The target is the LpdD-like chaperone-like domain-containing protein from a Thorarchaeota archaeon.

Target sequence: MKLEREYRSRKITLEARWIGDDFATTIYGGDAAHIGGVSIATVSESKHRGVPTVSVSTVSVPGHKEFVLSAPLAERICRRTHCTVTLMLGVHFDDATSGDIDAVSSLLEDLVSEMLSKMPTKNG

Starting minibinder: NSADTIFVYRNYLRLWRGKITAAQFRARVRRRLGQIGDPADRAEIRRIAEDLARDYANGEYPLN

The predicted pose of the binder on its target:
């Protein structure tokens, strides 16, 4: 699956695929696409009462702060799909403002929503 | 990343998006810290929130 948006005359691209029963998503673009961080989310049993929870782990490239976006987004994808998921996020805009952060944050949420609406069930 | 960490990240994004003020961010974190019983977990969440607040004060936004 490949989805695109445009912001400030730059492309932001979402690519996603099944890796067996797991789901891999990458989002990249802006003025300089890169790898900023990777979040992995999985359903696990709660430490209390055995109720399922979503566990998230994130590794960041030093100096990059995409984790504040990738971790909540990975949690959302995992909670909606009940799959182990990865989300790599690497979006950069030169001289970004608070308005740019708001617009890009909304755009990323919309990309993930569109992806989720188009996800085939993995065995049905 | 614990559920408390994800809560802090979501509110930090709200702060950058102009949805809440820095005072509101601190208040939301303080309220959440009061709900964390384990002292080590509470200290970790406090540290994360303080680091993020410092980045905001310095203009170090997430997509730079």
């Amino acid at each position: 699956m490949k989805l695109e948006r445009e912001y400030r005359s730059r492309k932001i691209t979402l690519e996603a695929r099944w890796i067996g029963d797991d789901f891999a998503t990458t989002i990249y673009g802006g003025d300089a696409a890169h790898i900023g961080g990777v979040s992995i989310a999985t359903v696990s049993e709660s430490k209390h009462r055995g109720v399922p929870t979503v566990s998230v782990s994130t590794v960041s490239v030093p100096g990059h702060k995409e984790f504040v976006l990738s971790a909540p987004l990975a949690e959302r994808i995992c909670r909606r799909t009940h799959c182990t998921v990865t989300l790599m996020l690497g979006v950069h805009f030169d001289d970004a403002t608070s308005g740019d952060i708001d617009a890009v944050s909304s755009l990323l949420e919309d990309l993930v929503s569109e992806m989720l609406s188009k996800m085939p069930t993995k065995n049905g | 990343n614990s559920a408390d960490t994800i809560f802090v990240y979501r509110n930090y994004l709200r702060l950058w998006r102009g949805k809440i003020t820095a005072a509101q961010f601190r208040a939301r974190v303080r309220r959440r810290l009061g709900q964390i019983g384990d002292p080590a977990d509470r200290a970790e969440i406090r540290r994360i929130a303080e680091d993020l607040a410092r980045d905001y004060a310095n203009g170090e936004y997430p997509l730079n």

All structures and binding outcomes here are computational predictions, unconfirmed by measurement.

## Design 1

The starting binder is the first baseline. Its Lys19 forms a salt bridge with target Asp102, and its terminal Asn64 brushes target His64 and His92. Say we engineer p.Lys19Leu + p.Asn64Asp into it: gain, loss, or no real change in binding?

Prediction: A large loss, with no reliable placement on the target. Leucine cannot form the salt bridge, and both changes make the binder more negative, but their effects cannot be separated.

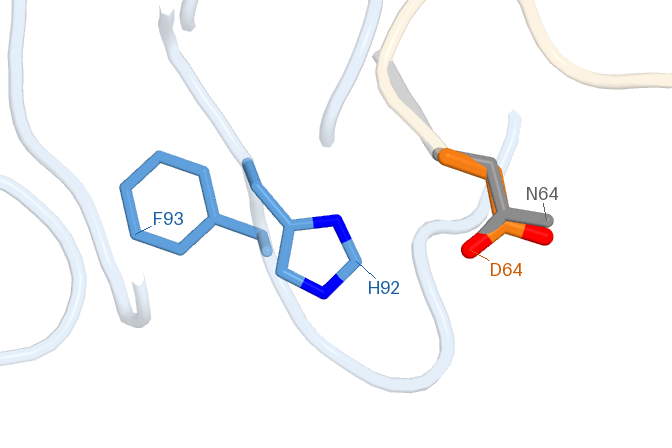
Binder p.Asn64Asp near target His92 and Phe93, with the old side chain gray, the new one orange and target residues blue. Throughout, dashed lines are the polar contacts of just the one model drawn; a bond that most other predictions lack is treated as absent in the text.

## Design 2

Binder Ile6, in helix 1, rests against target Ala71 and Pro72. Binder Tyr61, in the closing loop, contacts target Ala96 and Ile101 and hydrogen-bonds to the Ala96 backbone. How does p.Ile6Asn + p.Tyr61Trp fare against the baseline?

Prediction: Far worse, and its bound position is uncertain. Polar asparagine probably suits the nonpolar patch poorly, while tryptophan adds bulk and lacks tyrosine's hydroxyl.

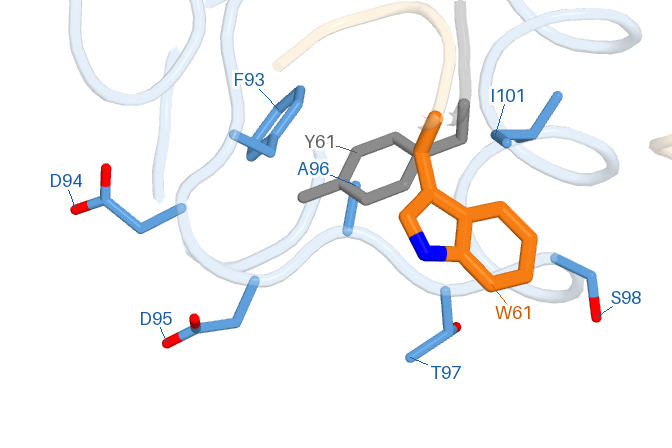
Binder p.Tyr61Trp beside target Phe93, Ala96, Ser98 and Ile101.

## Design 3

Binder Tyr61 lies against target Ala96 and Ile101, and binder Asn64 grazes target His64 and His92. How would you characterise the impact of p.Tyr61Val + p.Asn64Tyr on the bound state?

Prediction: It is destabilised, and no dependable arrangement emerges. Branched valine may constrain the loop, or a terminal ring may be hard to accommodate.

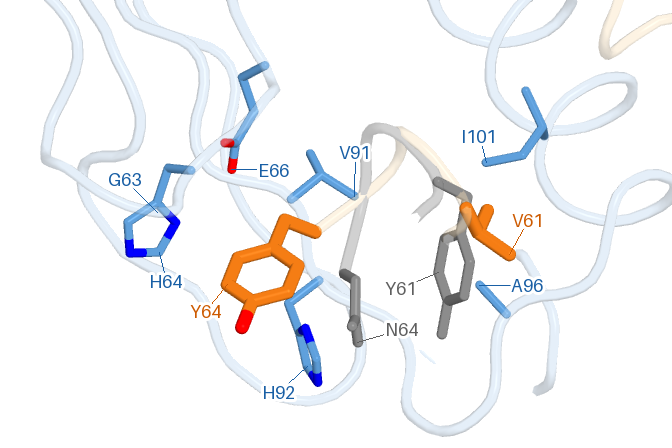
Binder p.Tyr61Val + p.Asn64Tyr with target His64, His92, Ala96 and Ile101.

## Design 4

Binder Asp55, in helix 3, pairs with target Lys65, and binder Pro62, in the loop, sits against target Val68. Does p.Asp55Ser + p.Pro62Glu compromise binding?

Prediction: Yes, severely, and the model cannot settle on a complex. Serine gives up the charge pair, while glutamate replaces a rigid, nonpolar ring with a flexible acid. Either could be responsible.

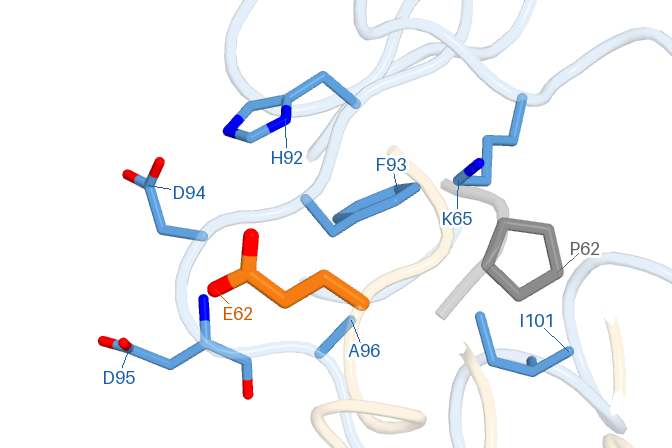
Binder p.Pro62Glu, overlaid on the baseline's pose, near target Lys65, Phe93, Asp94 and Ile101.

## Design 5

Binder Tyr56, in helix 3, makes no lasting target contact, whereas Tyr61 touches target Ile101 and hydrogen-bonds to Ala96. Does p.Tyr56Phe + p.Tyr61Ser bind more tightly than the baseline?

Prediction: Yes, much more tightly, and both changes enter the baseline. Phe56 stays off the interface, and Ser61 only skims target Ala96 and Ile101. Binder Ser2 takes over from Asn1 in touching target Val56 and hydrogen-bonding to its backbone, while Asn1 also releases target Thr58.

The contacts do not explain the gain. A small residue may let the loop settle, or phenylalanine may suit the binder's own fold. Tyr61's hydrogen bond is evidently dispensable here.

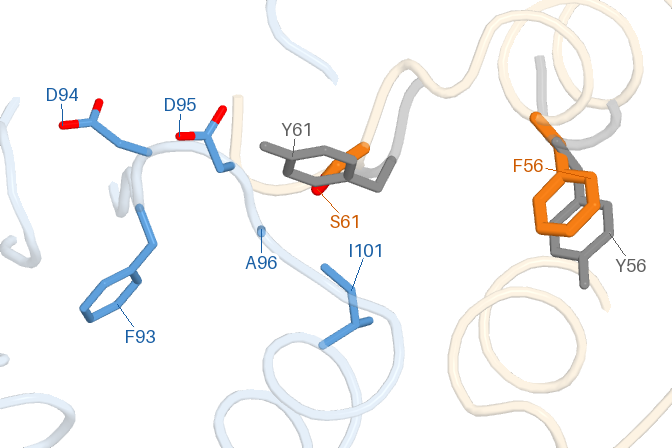
Binder p.Tyr56Phe + p.Tyr61Ser with target Phe93, Asp94, Asp95, Ala96 and Ile101.

## Design 6

In helix 1, binder Leu13 covers target Val68 and Leu69, and binder Trp16 leans on target Ile101. What happens to binding with p.Leu13Ala + p.Trp16Met?

Prediction: It gets much weaker. Met16 still meets Ile101, but Ala13 hardly reaches Val68 and Leu69. Binder Asn1 replaces Ser2 at target Val56, and binder Lys19 regains its salt bridge with target Asp102. Thinner hydrophobic packing is the likely cost, possibly at both changed positions.

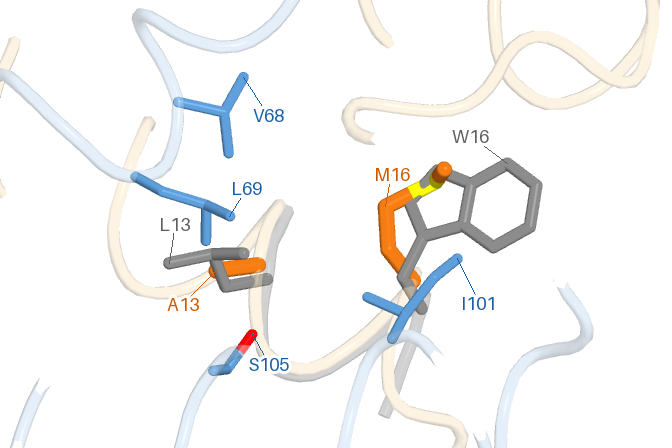
Binder p.Leu13Ala + p.Trp16Met facing target Val68, Leu69, Ile101 and Ser105.

## Design 7

Binder Tyr9 spans target Phe67, Val68 and Ala71. Its neighbour Arg10 lies over target Pro72 and forms a salt bridge with Glu75. Say we introduce p.Tyr9Glu + p.Arg10Phe: gain, loss, or no real change?

Prediction: A large loss, leaving no trustworthy bound structure. Putting an acid on a hydrophobic surface and removing the partner of Glu75 probably both hurt.

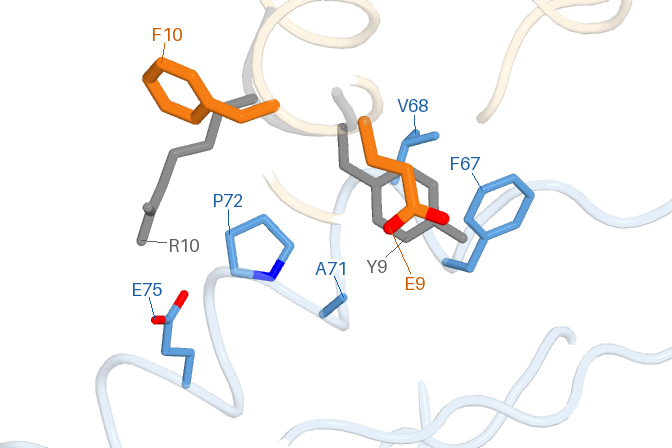
Binder p.Tyr9Glu + p.Arg10Phe against target Phe67, Val68, Ala71, Pro72 and Glu75.

## Design 8

Binder Leu13 contacts target Val68 and Leu69. Binder Leu63 nestles against target Ile101 and Val104, and its backbone hydrogen-bonds to His92 and Phe93. How does p.Leu13Ala + p.Leu63Ile compare with the baseline?

Prediction: It fares far worse. Ala13 again falls short of its partners. Ile63 keeps the Phe93 bond and touches Phe93, Ala96, Ile101 and Val104, but loses the His92 bond. Binder Lys19 pairs with target Asp102, and binder Ser2 loosens against target Val56. Two setbacks sharing Ala13 suggest it is too small, though neither isolates it.

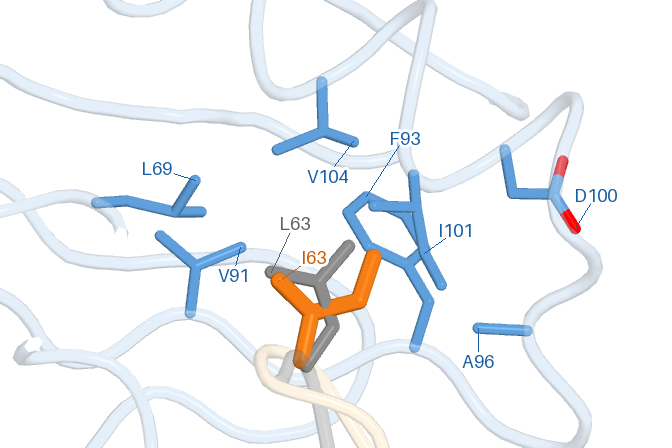
Binder p.Leu63Ile among target Leu69, Val91, Phe93, Ile101 and Val104.

## Design 9

Binder Arg17, in helix 1, runs along target Ile101 and Ser105, forming a salt bridge with Asp102 and a hydrogen bond with Ser106. Binder Asp55 pairs with target Lys65. What is the impact of p.Arg17His + p.Asp55Tyr on the bound state?

Prediction: It is strongly destabilised. His17 touches Ile101 and Asp102 and hydrogen-bonds to Ser105, while Tyr55 lies against Lys65. Both original salt bridges disappear, which probably outweighs a new one between binder Glu60 and Lys65.

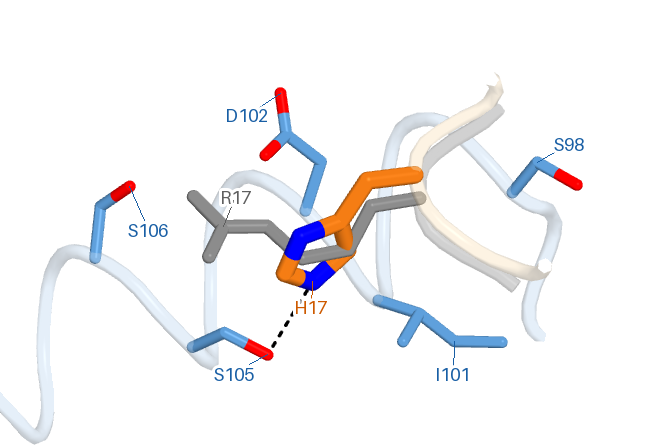
Binder p.Arg17His beside target Ile101, Asp102, Ser105 and Ser106.

## Design 10

Binder Ser2 touches target Val56 and hydrogen-bonds to its backbone, and binder Tyr9 covers target Phe67, Val68 and Ala71. Tell me if p.Ser2Ala + p.Tyr9His compromises binding.

Prediction: Yes, badly, and the docking becomes uncertain. Alanine has no hydroxyl to offer, and histidine's smaller, more polar ring probably covers the hydrophobic patch less well.

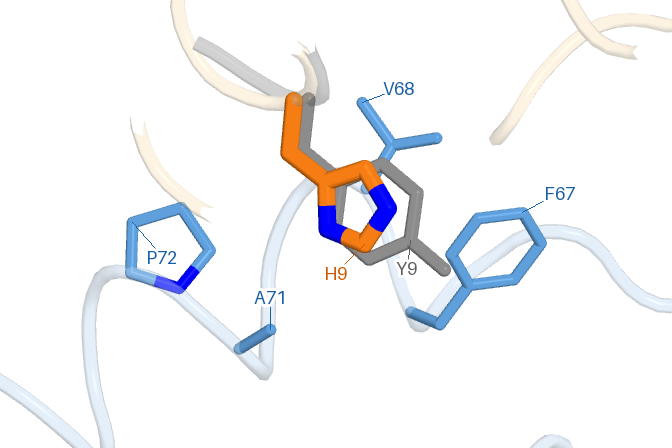
Binder p.Tyr9His over target Phe67, Val68, Ala71 and Pro72.

## Design 11

Binder Leu13 meets target Val68 and Leu69, while binder Leu63 meets target Ile101 and Val104 and bonds through its backbone to His92 and Phe93. Does p.Leu13Lys + p.Leu63Thr bind more tightly than the baseline?

Prediction: No; binding is far weaker, with no convincing complex. A charge and a short polar side chain are probably poor substitutes for leucine on these greasy surfaces.

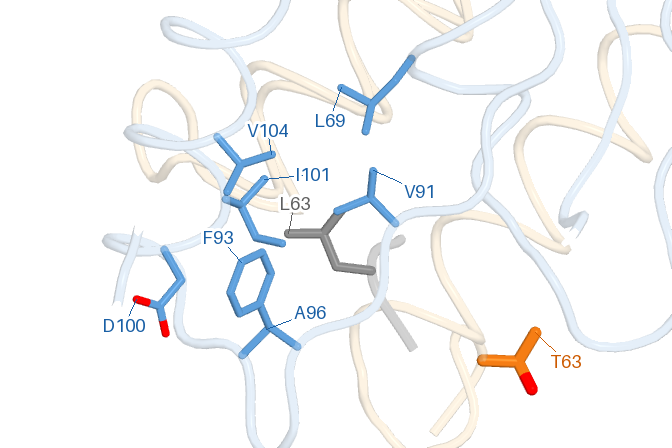
Binder p.Leu63Thr, overlaid on the baseline's pose, among target Leu69, Val91, Phe93, Ile101 and Val104.

## Design 12

Binder Glu50 and Ala53 lie in helix 3, and neither touches the target consistently. What happens to binding if we go with p.Glu50Arg + p.Ala53Leu?

Prediction: It improves, and both changes join the baseline. Arg50 and Leu53 also stay clear of the target, so contacts offer no explanation. Firmer packing within the binder or a more favourable overall charge might contribute.

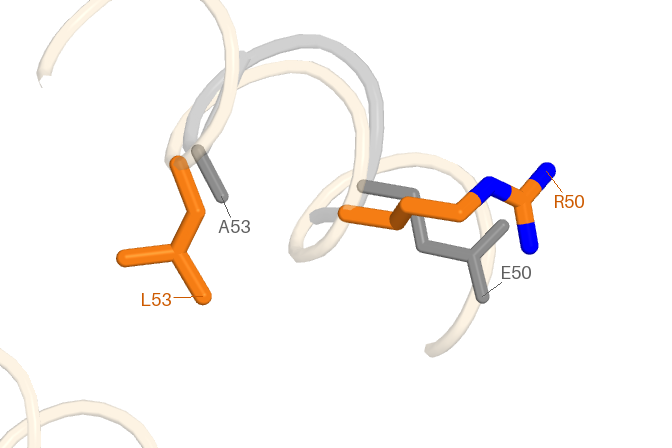
Binder p.Glu50Arg + p.Ala53Leu, with no target residue near enough to be drawn.

## Design 13

Binder Ile6 now fits against target Val56, Ala71, Pro72 and Glu75. Binder Arg17 engages target Ile101, Asp102, Ser105 and Ser106. Say we make p.Ile6Arg + p.Arg17Asn: gain, loss, or no real change?

Prediction: A large loss, and the binder finds no clear seat. Arginine may fit the mostly nonpolar site at position 6 poorly despite nearby Glu75, and asparagine lacks the reach and charge to replace Arg17.

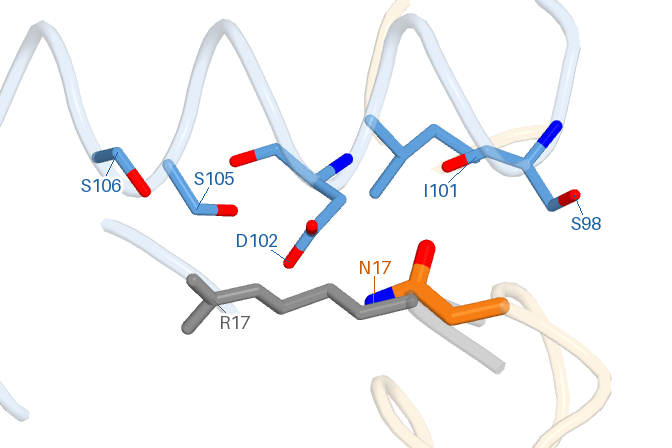
Binder p.Arg17Asn near target Ile101, Asp102, Ser105 and Ser106.

## Design 14

Binder Ile6 contacts target Val56, Ala71, Pro72 and Glu75, and binder Pro62 contacts target Val68 and Ile101. How does p.Ile6Val + p.Pro62Gly fare against the baseline?

Prediction: Far worse, with the bound geometry unresolved. Valine removes just one methylene group, whereas glycine removes proline's ring and frees the backbone, making the loop change the likelier cause.

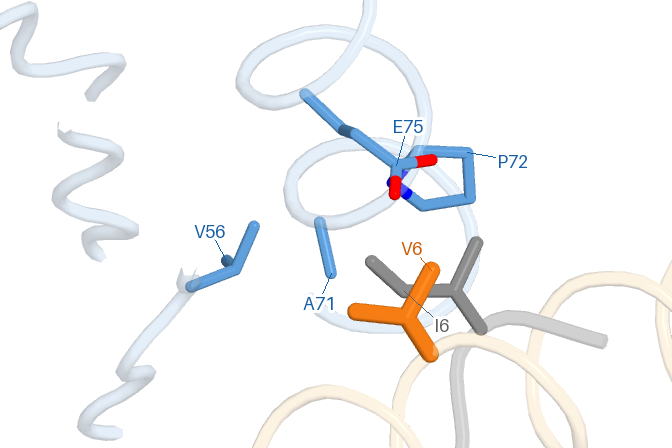
Binder p.Ile6Val with target Val56, Ala71, Pro72 and Glu75.

## Design 15

Binder Arg10 lies on target Pro72 and pairs with Glu75. Binder Lys19 now only grazes target Asp102. How does p.Arg10Asp + p.Lys19His affect the bound state?

Prediction: It is destabilised. Asp10 still touches Pro72, but the salt bridge is gone, and His19 remains marginal at Asp102. Placing an acid near Glu75 is the more plausible cost.

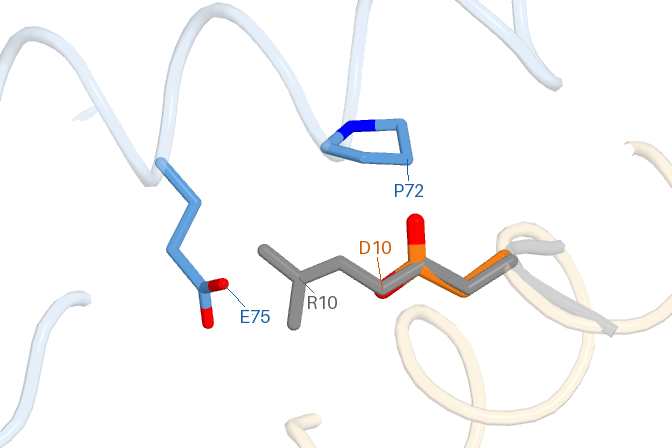
Binder p.Arg10Asp beside target Pro72 and Glu75.

## Design 16

Binder Ile6 occupies the site formed by target Val56, Ala71, Pro72 and Glu75, while binder Lys19 just reaches target Asp102. Does p.Ile6Phe + p.Lys19Tyr compromise binding?

Prediction: Yes, greatly, and no placement is credible. Phenylalanine is hydrophobic but may be too bulky for this site. Losing the charge at position 19 could also matter.

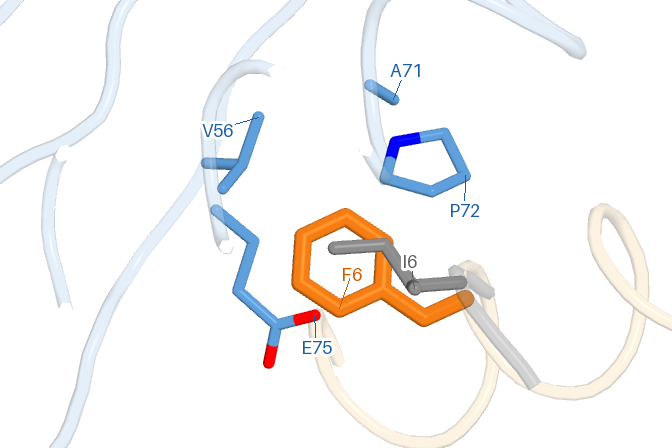
Binder p.Ile6Phe against target Val56, Ala71, Pro72 and Glu75.

## Design 17

Binder Ile6 touches target Val56, Ala71, Pro72 and Glu75, and binder Leu13 touches target Val68 and Leu69. Does p.Ile6Val + p.Leu13Val bind more tightly than the baseline?

Prediction: No, binding is essentially unchanged, so the baseline stays. Both valines keep the same partners, and binder Arg17 gains a salt bridge with target Glu109. Valine apparently supplies enough hydrophobic surface at both sites. This strengthens the suspicion that Gly62 caused the loss in design 14.

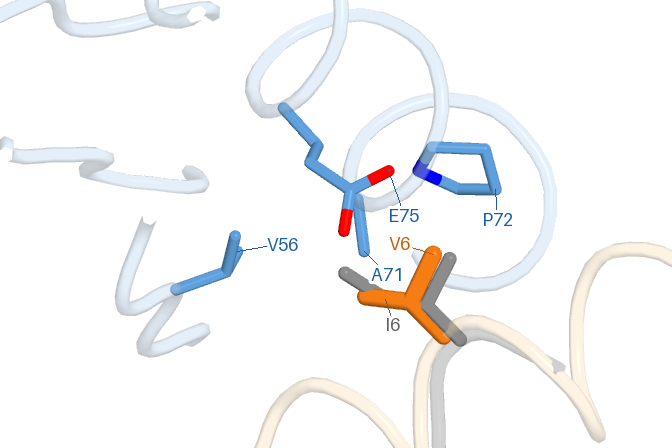
Binder p.Ile6Val amid target Val56, Ala71, Pro72 and Glu75.

## What this target wants

The best binder is design 12, which carries p.Glu50Arg + p.Ala53Leu + p.Tyr56Phe + p.Tyr61Ser. It has a confidently modelled interface and is predicted to bind far better than the start.

Final sequence: NSADTIFVYRNYLRLWRGKITAAQFRARVRRRLGQIGDPADRAEIRRIARDLLRDFANGESPLN

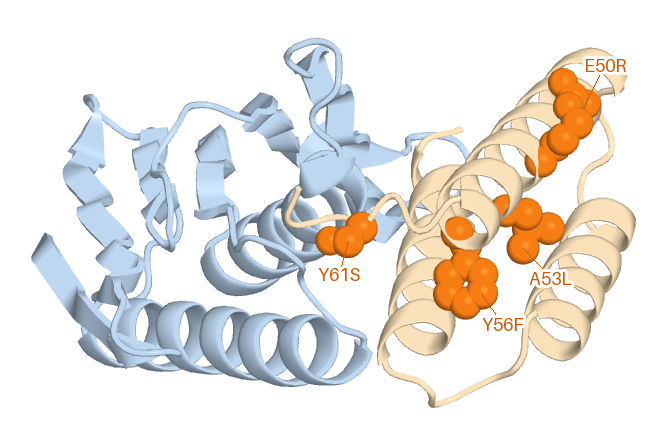
The final complex, with the target pale blue, the binder pale orange and side chains that differ from the start as orange spheres.

Changes came in pairs, so preferences at single positions are inferences. The predictions favour a hydrophobic face on binder helix 1, laid along the target's Phe67 to Pro72 stretch. This means isoleucine or valine at 6, tyrosine at 9, and leucine or valine at 13, with Trp16 reaching target Ile101. Binder Tyr12 and Leu52 also contact this stretch but were never changed.

Around that face, the predictions favour keeping binder Arg10 opposite target Glu75, Arg17 opposite Asp102, and Asp55 opposite Lys65. At the chain ends, they favour Ser2 against target Val56, and Pro62 followed by Leu63, which tucks against target Val91, Ala96, Ile101 and Val104 while its backbone bonds to His92 and Phe93.

The modelled results argue against polar or bulky residues at 6, glutamate or histidine at 9, alanine or lysine at 13, replacing Pro62 or Leu63, and breaking the three charge pairs. Both predicted gains came from positions with little or no target contact in the final model, so the predictions favour preserving the interface and tuning the helix and loop that support it.